# Side-chain replacements in a nanobody against a Helicobacter protein

The target was a dihydroneopterin aldolase/epimerase domain-containing protein from Helicobacter.

Target sequence: MELCLIIEDLTLDTIIGILPHERIQAQKLHLNAKIFYDYHQEFLDYTHIIEFITNDIHKHKYELLEDLLLNLTKNLKDTFVNITSLYLEVKKPEILKDCIPGASIKRSFV

Starting nanobody, numbered sequentially along the chain: DVQLVESGGGLVQPGGSLRLSCAASESSISGKIMAWYRQGPGEQRELVAVIFSDGYATYADSVKGRFTISRDNAKNMVYLLMSNLRPEDTAVYYCNRLYGGPWGQGTQVTVSS

The two are predicted to dock like this:
């Protein structure tokens, strides 16, 4: 049976981006996720998913949003083996005045 | 950075058990996700087990049901109890923060009849 864990509007303060000021100054990162998994007897606990995501992003201090998306989705699958597919979206709400740029990924592991 | 020293490896027969220890120093493991990795001869290092700050654990499929990761935050220790060992479990075992570095020396586990 397939279930989906939904995380909306996870906000992190982290080093992210390629610009010189971005490498030394934390900024807000908004994250949304849909995590599809094969349920047998145990639900995915959103607290463990959030702890993992937070740890991964803070540790790696990613440059490109695309690098974050590719690495984080692989690392989630490697850690939570019952994940069957992911949708992950990240946005930098502070970088531009008139819009919010971001990137997303849809990834299947089946 | 956390300094990590692995111990408890050795030679064991198939079906046997070992308990690996990881002593952390320089900083606390509290609030951090910790992991055990292993590297077999000529292979890449692979993730074996993960333990979250609250004690929740995940395992690679190859060791699920046979290995148990645990932590003692007060003693700054992480453990890996390995049961029903197989020759393919032969590797150098490393403890670290999840996706962290630098790596310690590791501890050798050899499963041979």
């Amino acid at each position: 049976m397939e279930l989906c864990l939904i995380i909306e509007d996870l906000t992190l303060d982290t080093i992210i981006g390629i610009l010189p000021h971005e490498r030394i100054q934390a900024q807000k990162l908004h994250l949304n996720a849909k995590i599809f998994y094969d349920y047998h007897q145990e639900f995915l606990d959103y607290t463990h998913i959030i702890e993992f995501i937070t740890n991964d992003i803070h540790k790696h201090k990613y440059e490109l949003l695309e690098d974050l998306l590719l690495n984080l989705t692989k690392n989630l699958k490697d850690t939570f083996v019952n994940i069957t597919s992911l949708y992950l979206e990240v946005k930098k709400p502070e970088i531009l005045k008139d819009c919010i740029p971001g990137a997303s990924i849809k990834r299947s592991f089946v | 950075d956390v300094q990590l020293v692995e111990s408890g490896g050795g030679l064991v027969q198939p079906g046997g058990s070992l308990r690996l220890s990881c002593a952390a120093s320089e900083s606390s493991i509290s609030g951090k996700i910790m992991a055990w990795y292993r590297q077999g001869p000529g292979e890449q290092r692979e993730l074996v087990a993960v333990i979250f700050s609250d004690g929740y654990a995940t395992y690679a499929d190859s060791v699920k049901g046979r290995f148990t990761i645990s932590r003692d935050n007060a003693k700054n220790m992480v453990y890996l109890l390995m049961s029903n060992l197989r020759p393919e479990d032969t590797a150098v075992y490393y403890c670290n923060r999840l996706y962290g570095g630098p790596w310690g020396q590791g501890t050798q586990v050899t499963v041979s009849s």

All structures and binding effects described here were computed, not measured.

## Mutant 1

Tryptophan in place of Ile33, in the binder's CDR1, was predicted to weaken binding greatly. Isoleucine had rested against Glu51 and Asn55 on a target helix, whereas the mutant could not be placed reliably on the target. The indole ring may have been too bulky for that space. The starting design remained the parent.

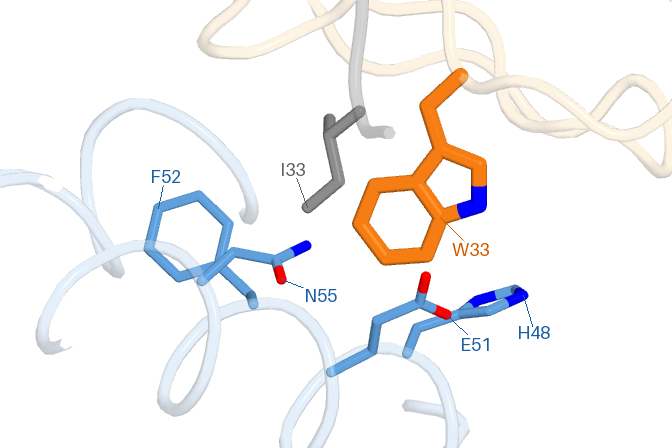
Tryptophan (orange) in place of binder Ile33 (gray), with target His48, Glu51, Phe52 and Asn55 (blue). Dashes in these pictures mark polar contacts in a single prediction; the discussion ignores those that don't recur across predictions.

## Mutant 2

Histidine in place of binder Ile33 was predicted to weaken binding sharply. No dependable binding orientation emerged. Histidine is much smaller than tryptophan, so size alone seemed an incomplete explanation: the surface at target Glu51 and Asn55 may suit an aliphatic chain better than a rigid or polar ring.

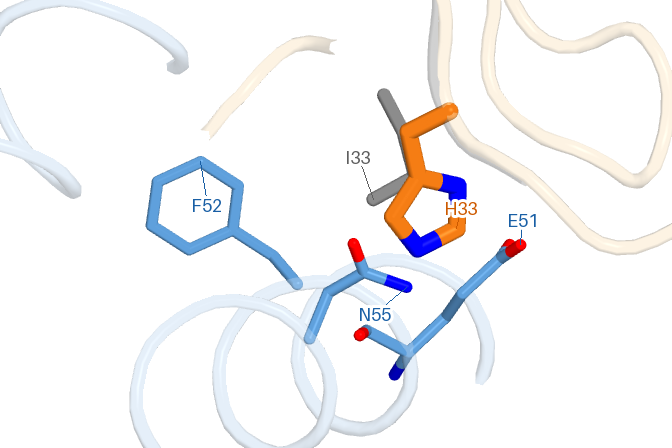
Histidine in place of binder Ile33, overlaid on the parent's pose near target Glu51, Phe52 and Asn55.

## Mutant 3

The binder received aspartate in place of Ile33 and, in CDR3, valine in place of Leu98 and phenylalanine in place of Tyr99. The combination was predicted to weaken binding greatly, and its position on the target was uncertain.

In the parent, Leu98 and Tyr99 both touched target Phe52, with the tyrosine also reaching target His60 and Asn75. Aspartate would have brought a negative charge near target Glu51, a plausible penalty that could not be separated from the CDR3 changes.

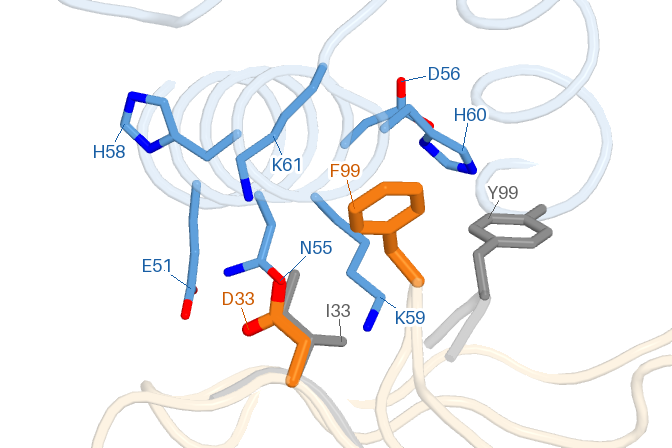
Phenylalanine in place of binder Tyr99 and aspartate in place of Ile33, overlaid on the parent's pose near target Glu51, Asn55, Lys59 and His60.

## Mutant 4

Threonine in place of Ser28, in the binder's CDR1, was predicted to strengthen binding. The replacement added a methyl group and kept the hydroxyl. Neither residue touched the target consistently, so the contacts did not explain the gain. This mutant became the parent.

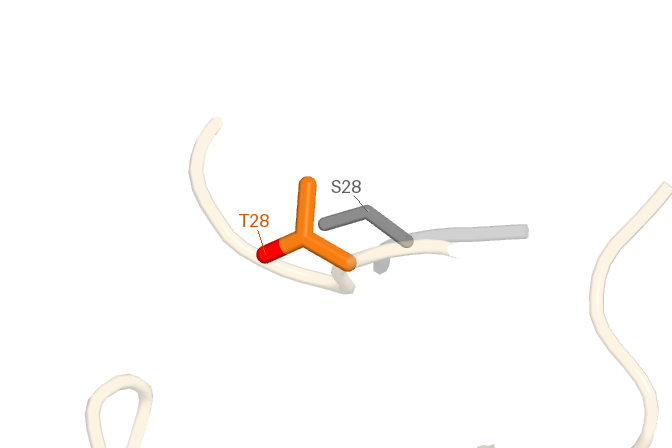
Threonine in place of binder Ser28, with no target residue near enough to draw.

## Mutant 5

Arginine in place of binder Ile33, paired with phenylalanine in place of Tyr99, was predicted to weaken binding severely. The parent's Tyr99 lay against target Phe52, Asp56, Lys59, His60 and Asn75, but the mutant gave no trustworthy complex for comparison. Although arginine could in principle pair with target Glu51, its length and charge may have disrupted the packing that isoleucine supplied. Losing the tyrosine hydroxyl could also have contributed.

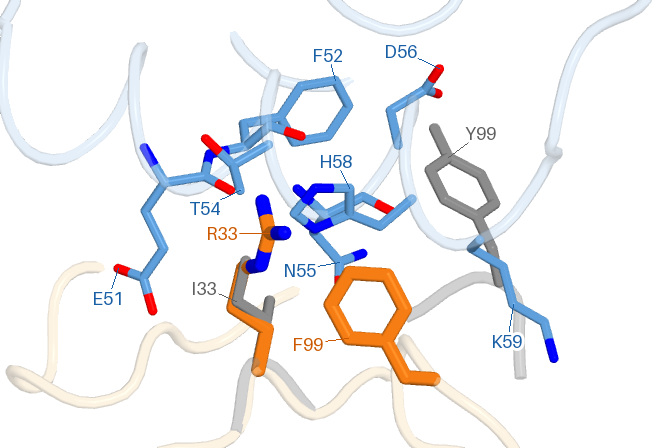
Phenylalanine in place of binder Tyr99 and arginine in place of Ile33, overlaid on the parent's pose near target Glu51, Phe52, Asn55 and Lys59.

## Mutant 6

This binder carried methionine in place of Phe52 in CDR2, phenylalanine in place of Tyr99 and methionine in place of Gly100. Together they were predicted to weaken binding.

Binder Met52 kept contact with target His48, Glu51 and Phe80 but lost target Phe52 and Thr79. Binder Phe99 no longer reached target Asp56 or Lys59, although Met100 settled against that lysine, which glycine had only grazed. The added packing apparently did not offset the losses.

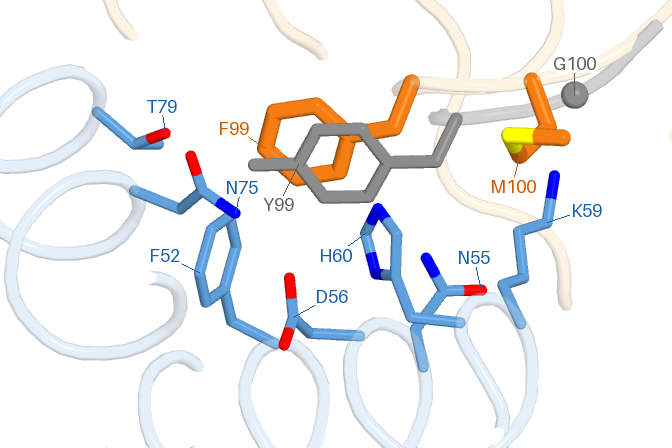
Phenylalanine in place of binder Tyr99 and methionine in place of Gly100, with target Phe52, Asp56, Lys59, His60 and Asn75.

## Mutant 7

Methionine in place of binder Ile33 and asparagine in place of Tyr99 were jointly predicted to strengthen binding. Met33 retained the contacts with target Glu51 and Asn55 and added target Phe52, as a flexible nonpolar chain might. Asn99 gave up target Phe52, Asp56 and Asn75, stayed against Lys59 and His60, and formed a hydrogen bond to target Asn55.

A small amide can suit such a polar stretch of helix, but neither replacement could be credited alone. Both passed into the new parent.

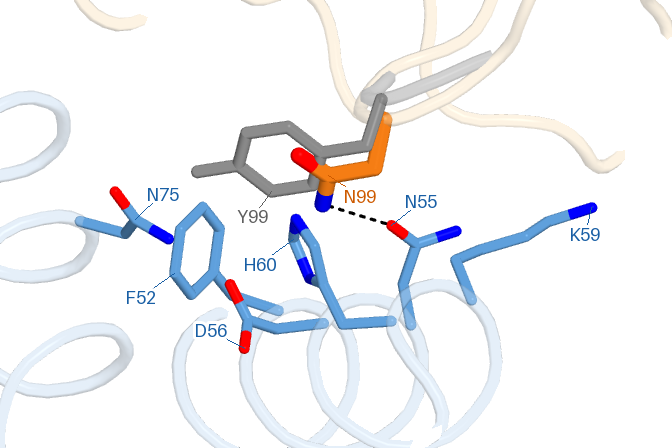
Asparagine in place of binder Tyr99, with target Phe52, Asn55, Asp56, Lys59, His60 and Asn75.

## Mutant 8

In the binder's CDR2, glutamate in place of Asp54 and serine in place of Gly55 were predicted to weaken binding greatly. Asp54 had hydrogen-bonded to target His48, while Gly55 had no lasting contact. The mutant's placement was unresolved. The longer acid may have misaligned the hydrogen bond, or the loop may have needed glycine's backbone freedom.

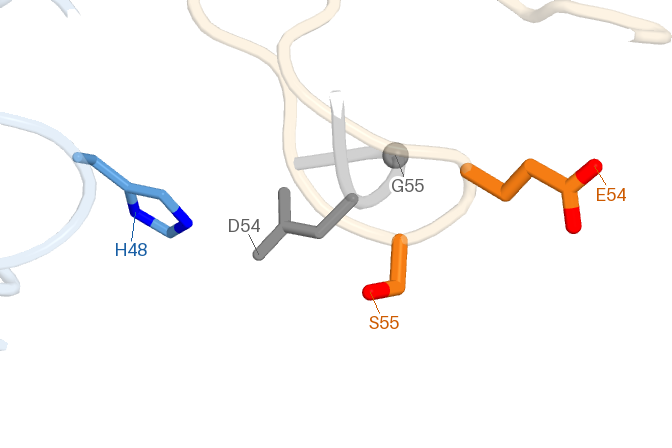
Glutamate in place of binder Asp54 and serine in place of Gly55, overlaid on the parent's pose near target His48.

## Mutant 9

The binder's CDR2 took methionine in place of Phe52, glycine in place of Ser53 and phenylalanine in place of Tyr59. These were predicted to weaken binding sharply, leaving no reliable model of the complex.

The parent's Phe52 had sat against target His48 and Phe80, and its Ser53 had hydrogen-bonded to target Glu51. Losing that ring or that bond seemed a likelier cause than altering Tyr59, which only brushed target Val81.

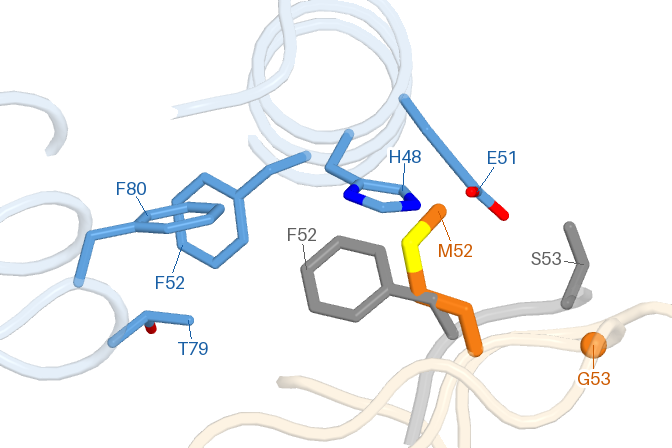
Methionine in place of binder Phe52 and glycine in place of Ser53, overlaid on the parent's pose near target His48, Glu51 and Phe80.

## Mutant 10

Asparagine in place of binder Phe52, histidine in place of Ser53 and threonine in place of Leu98 were predicted to weaken binding severely. The complex was too uncertain to assign new contacts. Two hydrophobic side chains that had met target rings became smaller and polar, and the small hydrogen-bond partner of target Glu51 became bulky. Any of these could have been responsible.

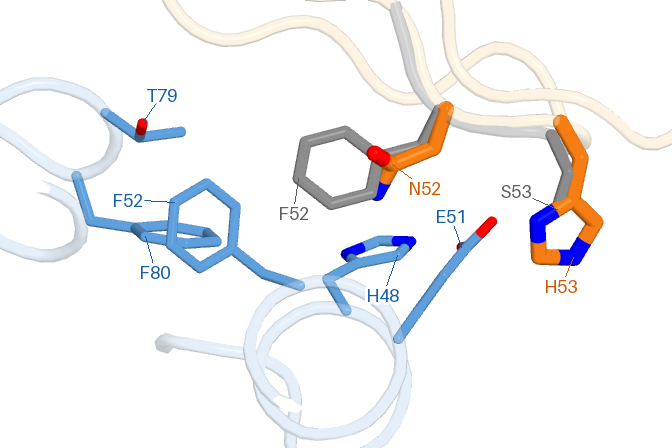
Asparagine in place of binder Phe52 and histidine in place of Ser53, overlaid on the parent's pose near target His48, Glu51 and Phe80.

## Mutant 11

The binder received aspartate in place of Lys32, isoleucine in place of Leu98 and glutamate in place of Gly101. This set was predicted to strengthen binding, and the mutant became the parent.

Binder positions 32 and 101 had no persistent contacts before or after. Ile98 only skimmed target Phe52 and Asn55, where leucine had packed against the phenylalanine. Elsewhere, binder framework residue Leu47 gained contact with target Asp78, and binder Thr58 lost its packing against target Thr79. These shifts did not clearly explain the gain, though the more negative charge might have acted at longer range.

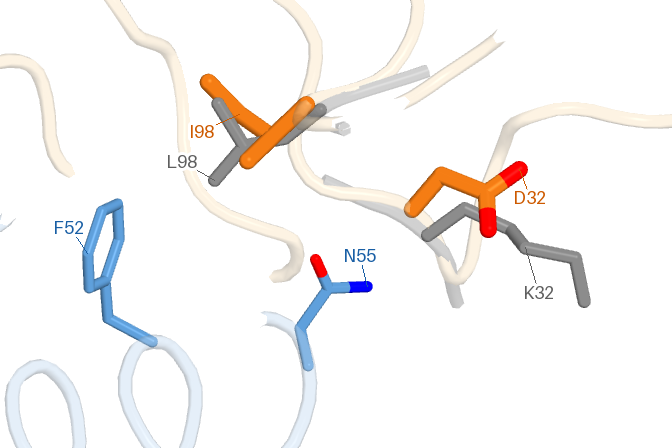
Isoleucine in place of binder Leu98 and aspartate in place of Lys32, with target Phe52 and Asn55.

## Mutant 12

Arginine in place of Tyr56 and phenylalanine in place of Tyr59, both in the binder's CDR2, were predicted to weaken binding greatly. Tyr56 had lain against target Glu42 and His48. Arg56 kept the histidine contact and formed a salt bridge with target Asp45, while position 59 still only grazed target Val81.

However, binder Leu47 lost contact with target Asp78, as did binder Val50 and Phe52 with target Thr79. The salt bridge may have been worth less than this packing.

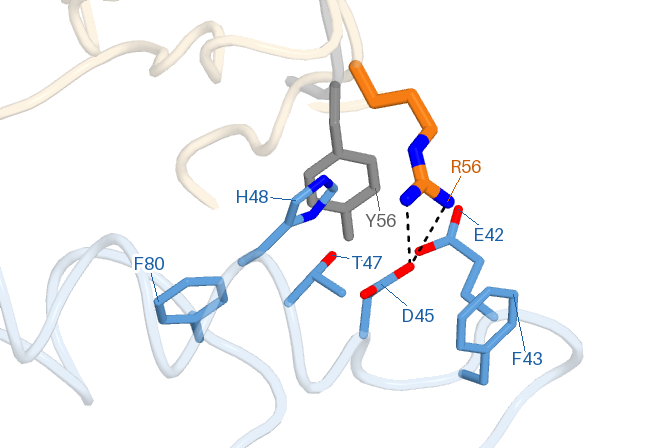
Arginine in place of binder Tyr56, with target Glu42, Asp45, His48 and Phe80.

## Mutant 13

Isoleucine in place of binder Met33 was predicted to leave binding about the same. Both residues touched target Glu51, Phe52 and Asn55. Binder Phe52 and Ile98 gained packing against target Phe52, while binder Asp61 lost target Val81, and Asn99 lost its hydrogen bond to target Asn55 and its contact with Lys59.

Either nonpolar chain thus seemed adequate, hinting that Asn99 had mattered more in mutant 7, although the background differed. The parent kept Met33.

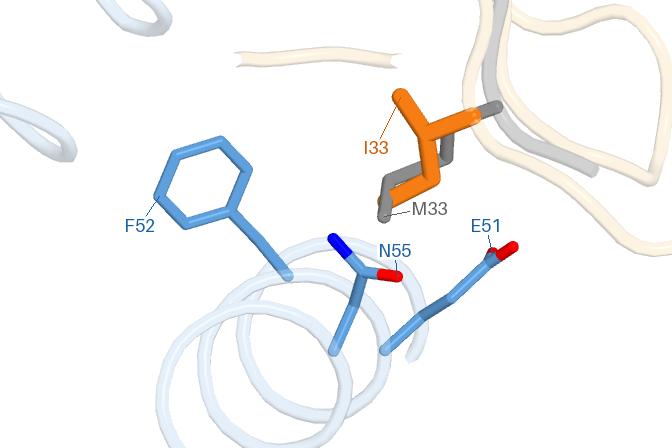
Isoleucine in place of binder Met33, with target Glu51, Phe52 and Asn55.

## Mutant 14

With glutamate in place of binder Ser30 and isoleucine in place of Met33, predicted binding was essentially unchanged. Position 30, in CDR1, made no stable contact with either side chain. The interface shifted as in mutant 13, with binder Phe52 also reaching target Glu51. Extra negative charge here brought no evident benefit, and the parent was retained.

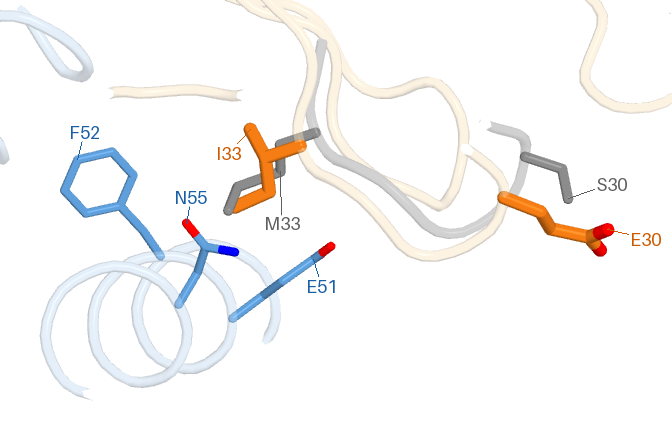
Isoleucine in place of binder Met33 and glutamate in place of Ser30, with target Glu51, Phe52 and Asn55.

## Mutant 15

Leucine in place of Thr58, in the binder's CDR2, was predicted to weaken binding sharply. Threonine had hydrogen-bonded to the backbone of target Thr79 and rested against Phe80. Leucine touched both but lacked the bond.

Binder Leu47 also lost target Asp78, and binder Val50 and Phe52 lost target Thr79. New links from binder Phe52 to target Glu51 and from binder Asn99 to target Asp56 did not compensate. The small hydroxyl-bearing side chain probably helped seat this edge of the interface.

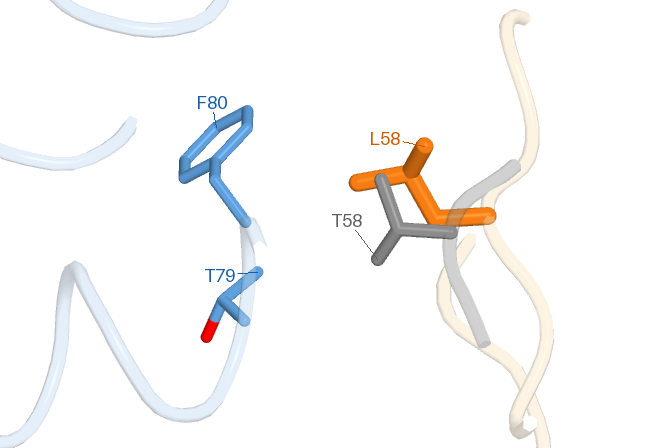
Leucine in place of binder Thr58, with target Thr79 and Phe80.

## Mutant 16

This binder carried valine in place of Phe52, arginine in place of Tyr59 and serine in place of Asn99. The combination was predicted to weaken binding greatly, and no convincing bound arrangement emerged. Valine may have been too short to span target His48, Thr79 and Phe80, and serine too short to reach target Asn55. Arginine also introduced a charge near target Val81, so the cause remained open.

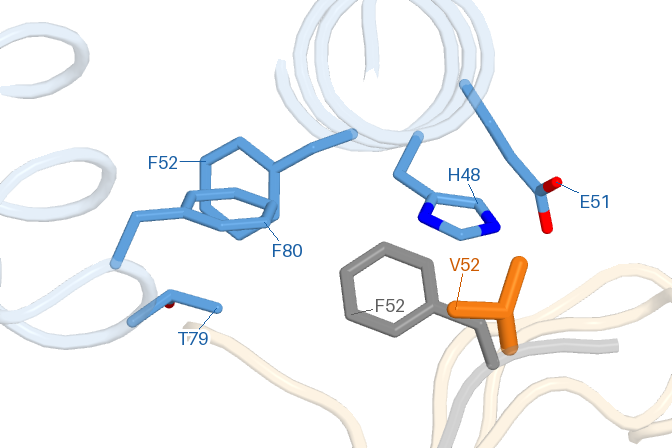
Valine in place of binder Phe52, with target His48, Glu51, Phe52, Thr79 and Phe80.

## The resulting design

Mutant 11 was the best overall and was predicted to bind far more strongly than the starting nanobody. It carried the replacements Thr28, Asp32, Met33, Ile98, Asn99 and Glu101, and its interface was modelled with confidence.

Final sequence: DVQLVESGGGLVQPGGSLRLSCAASESTISGDMMAWYRQGPGEQRELVAVIFSDGYATYADSVKGRFTISRDNAKNMVYLLMSNLRPEDTAVYYCNRINGEPWGQGTQVTVSS

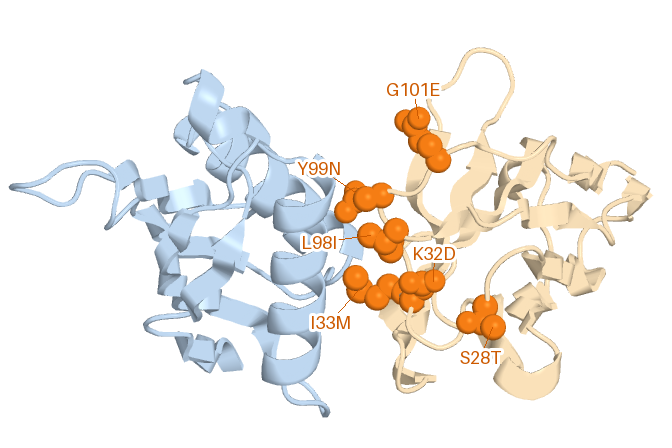
The final complex, with the target pale blue, the binder pale orange and side chains that differ from the start as orange spheres.

## What the target asks of a binder

The predictions favored keeping the binder's CDR2 intact: aromatic Phe52 against target His48, Thr79 and Phe80, and Tyr56 against target Glu42 and His48. Short polar side chains at binder positions 53, 54 and 58 supplied hydrogen bonds to target Glu51, His48 and the Thr79 backbone, respectively. Of these CDR2 residues, only Thr58 was tested alone.

Along the target helix, the predictions favored methionine or isoleucine at binder position 33. Asparagine at binder position 99, beside target Asn55, Lys59 and His60, was favored as part of a pair. The gains involving binder positions 28, 32, 98 and 101 had no clear explanation in the contacts.

The predictions argued against tryptophan or histidine at binder position 33 and leucine at 58. Less directly, through combined replacements, they argued against charge at 33, loss of the ring at 52, and trading the packing of Tyr56 for a salt bridge.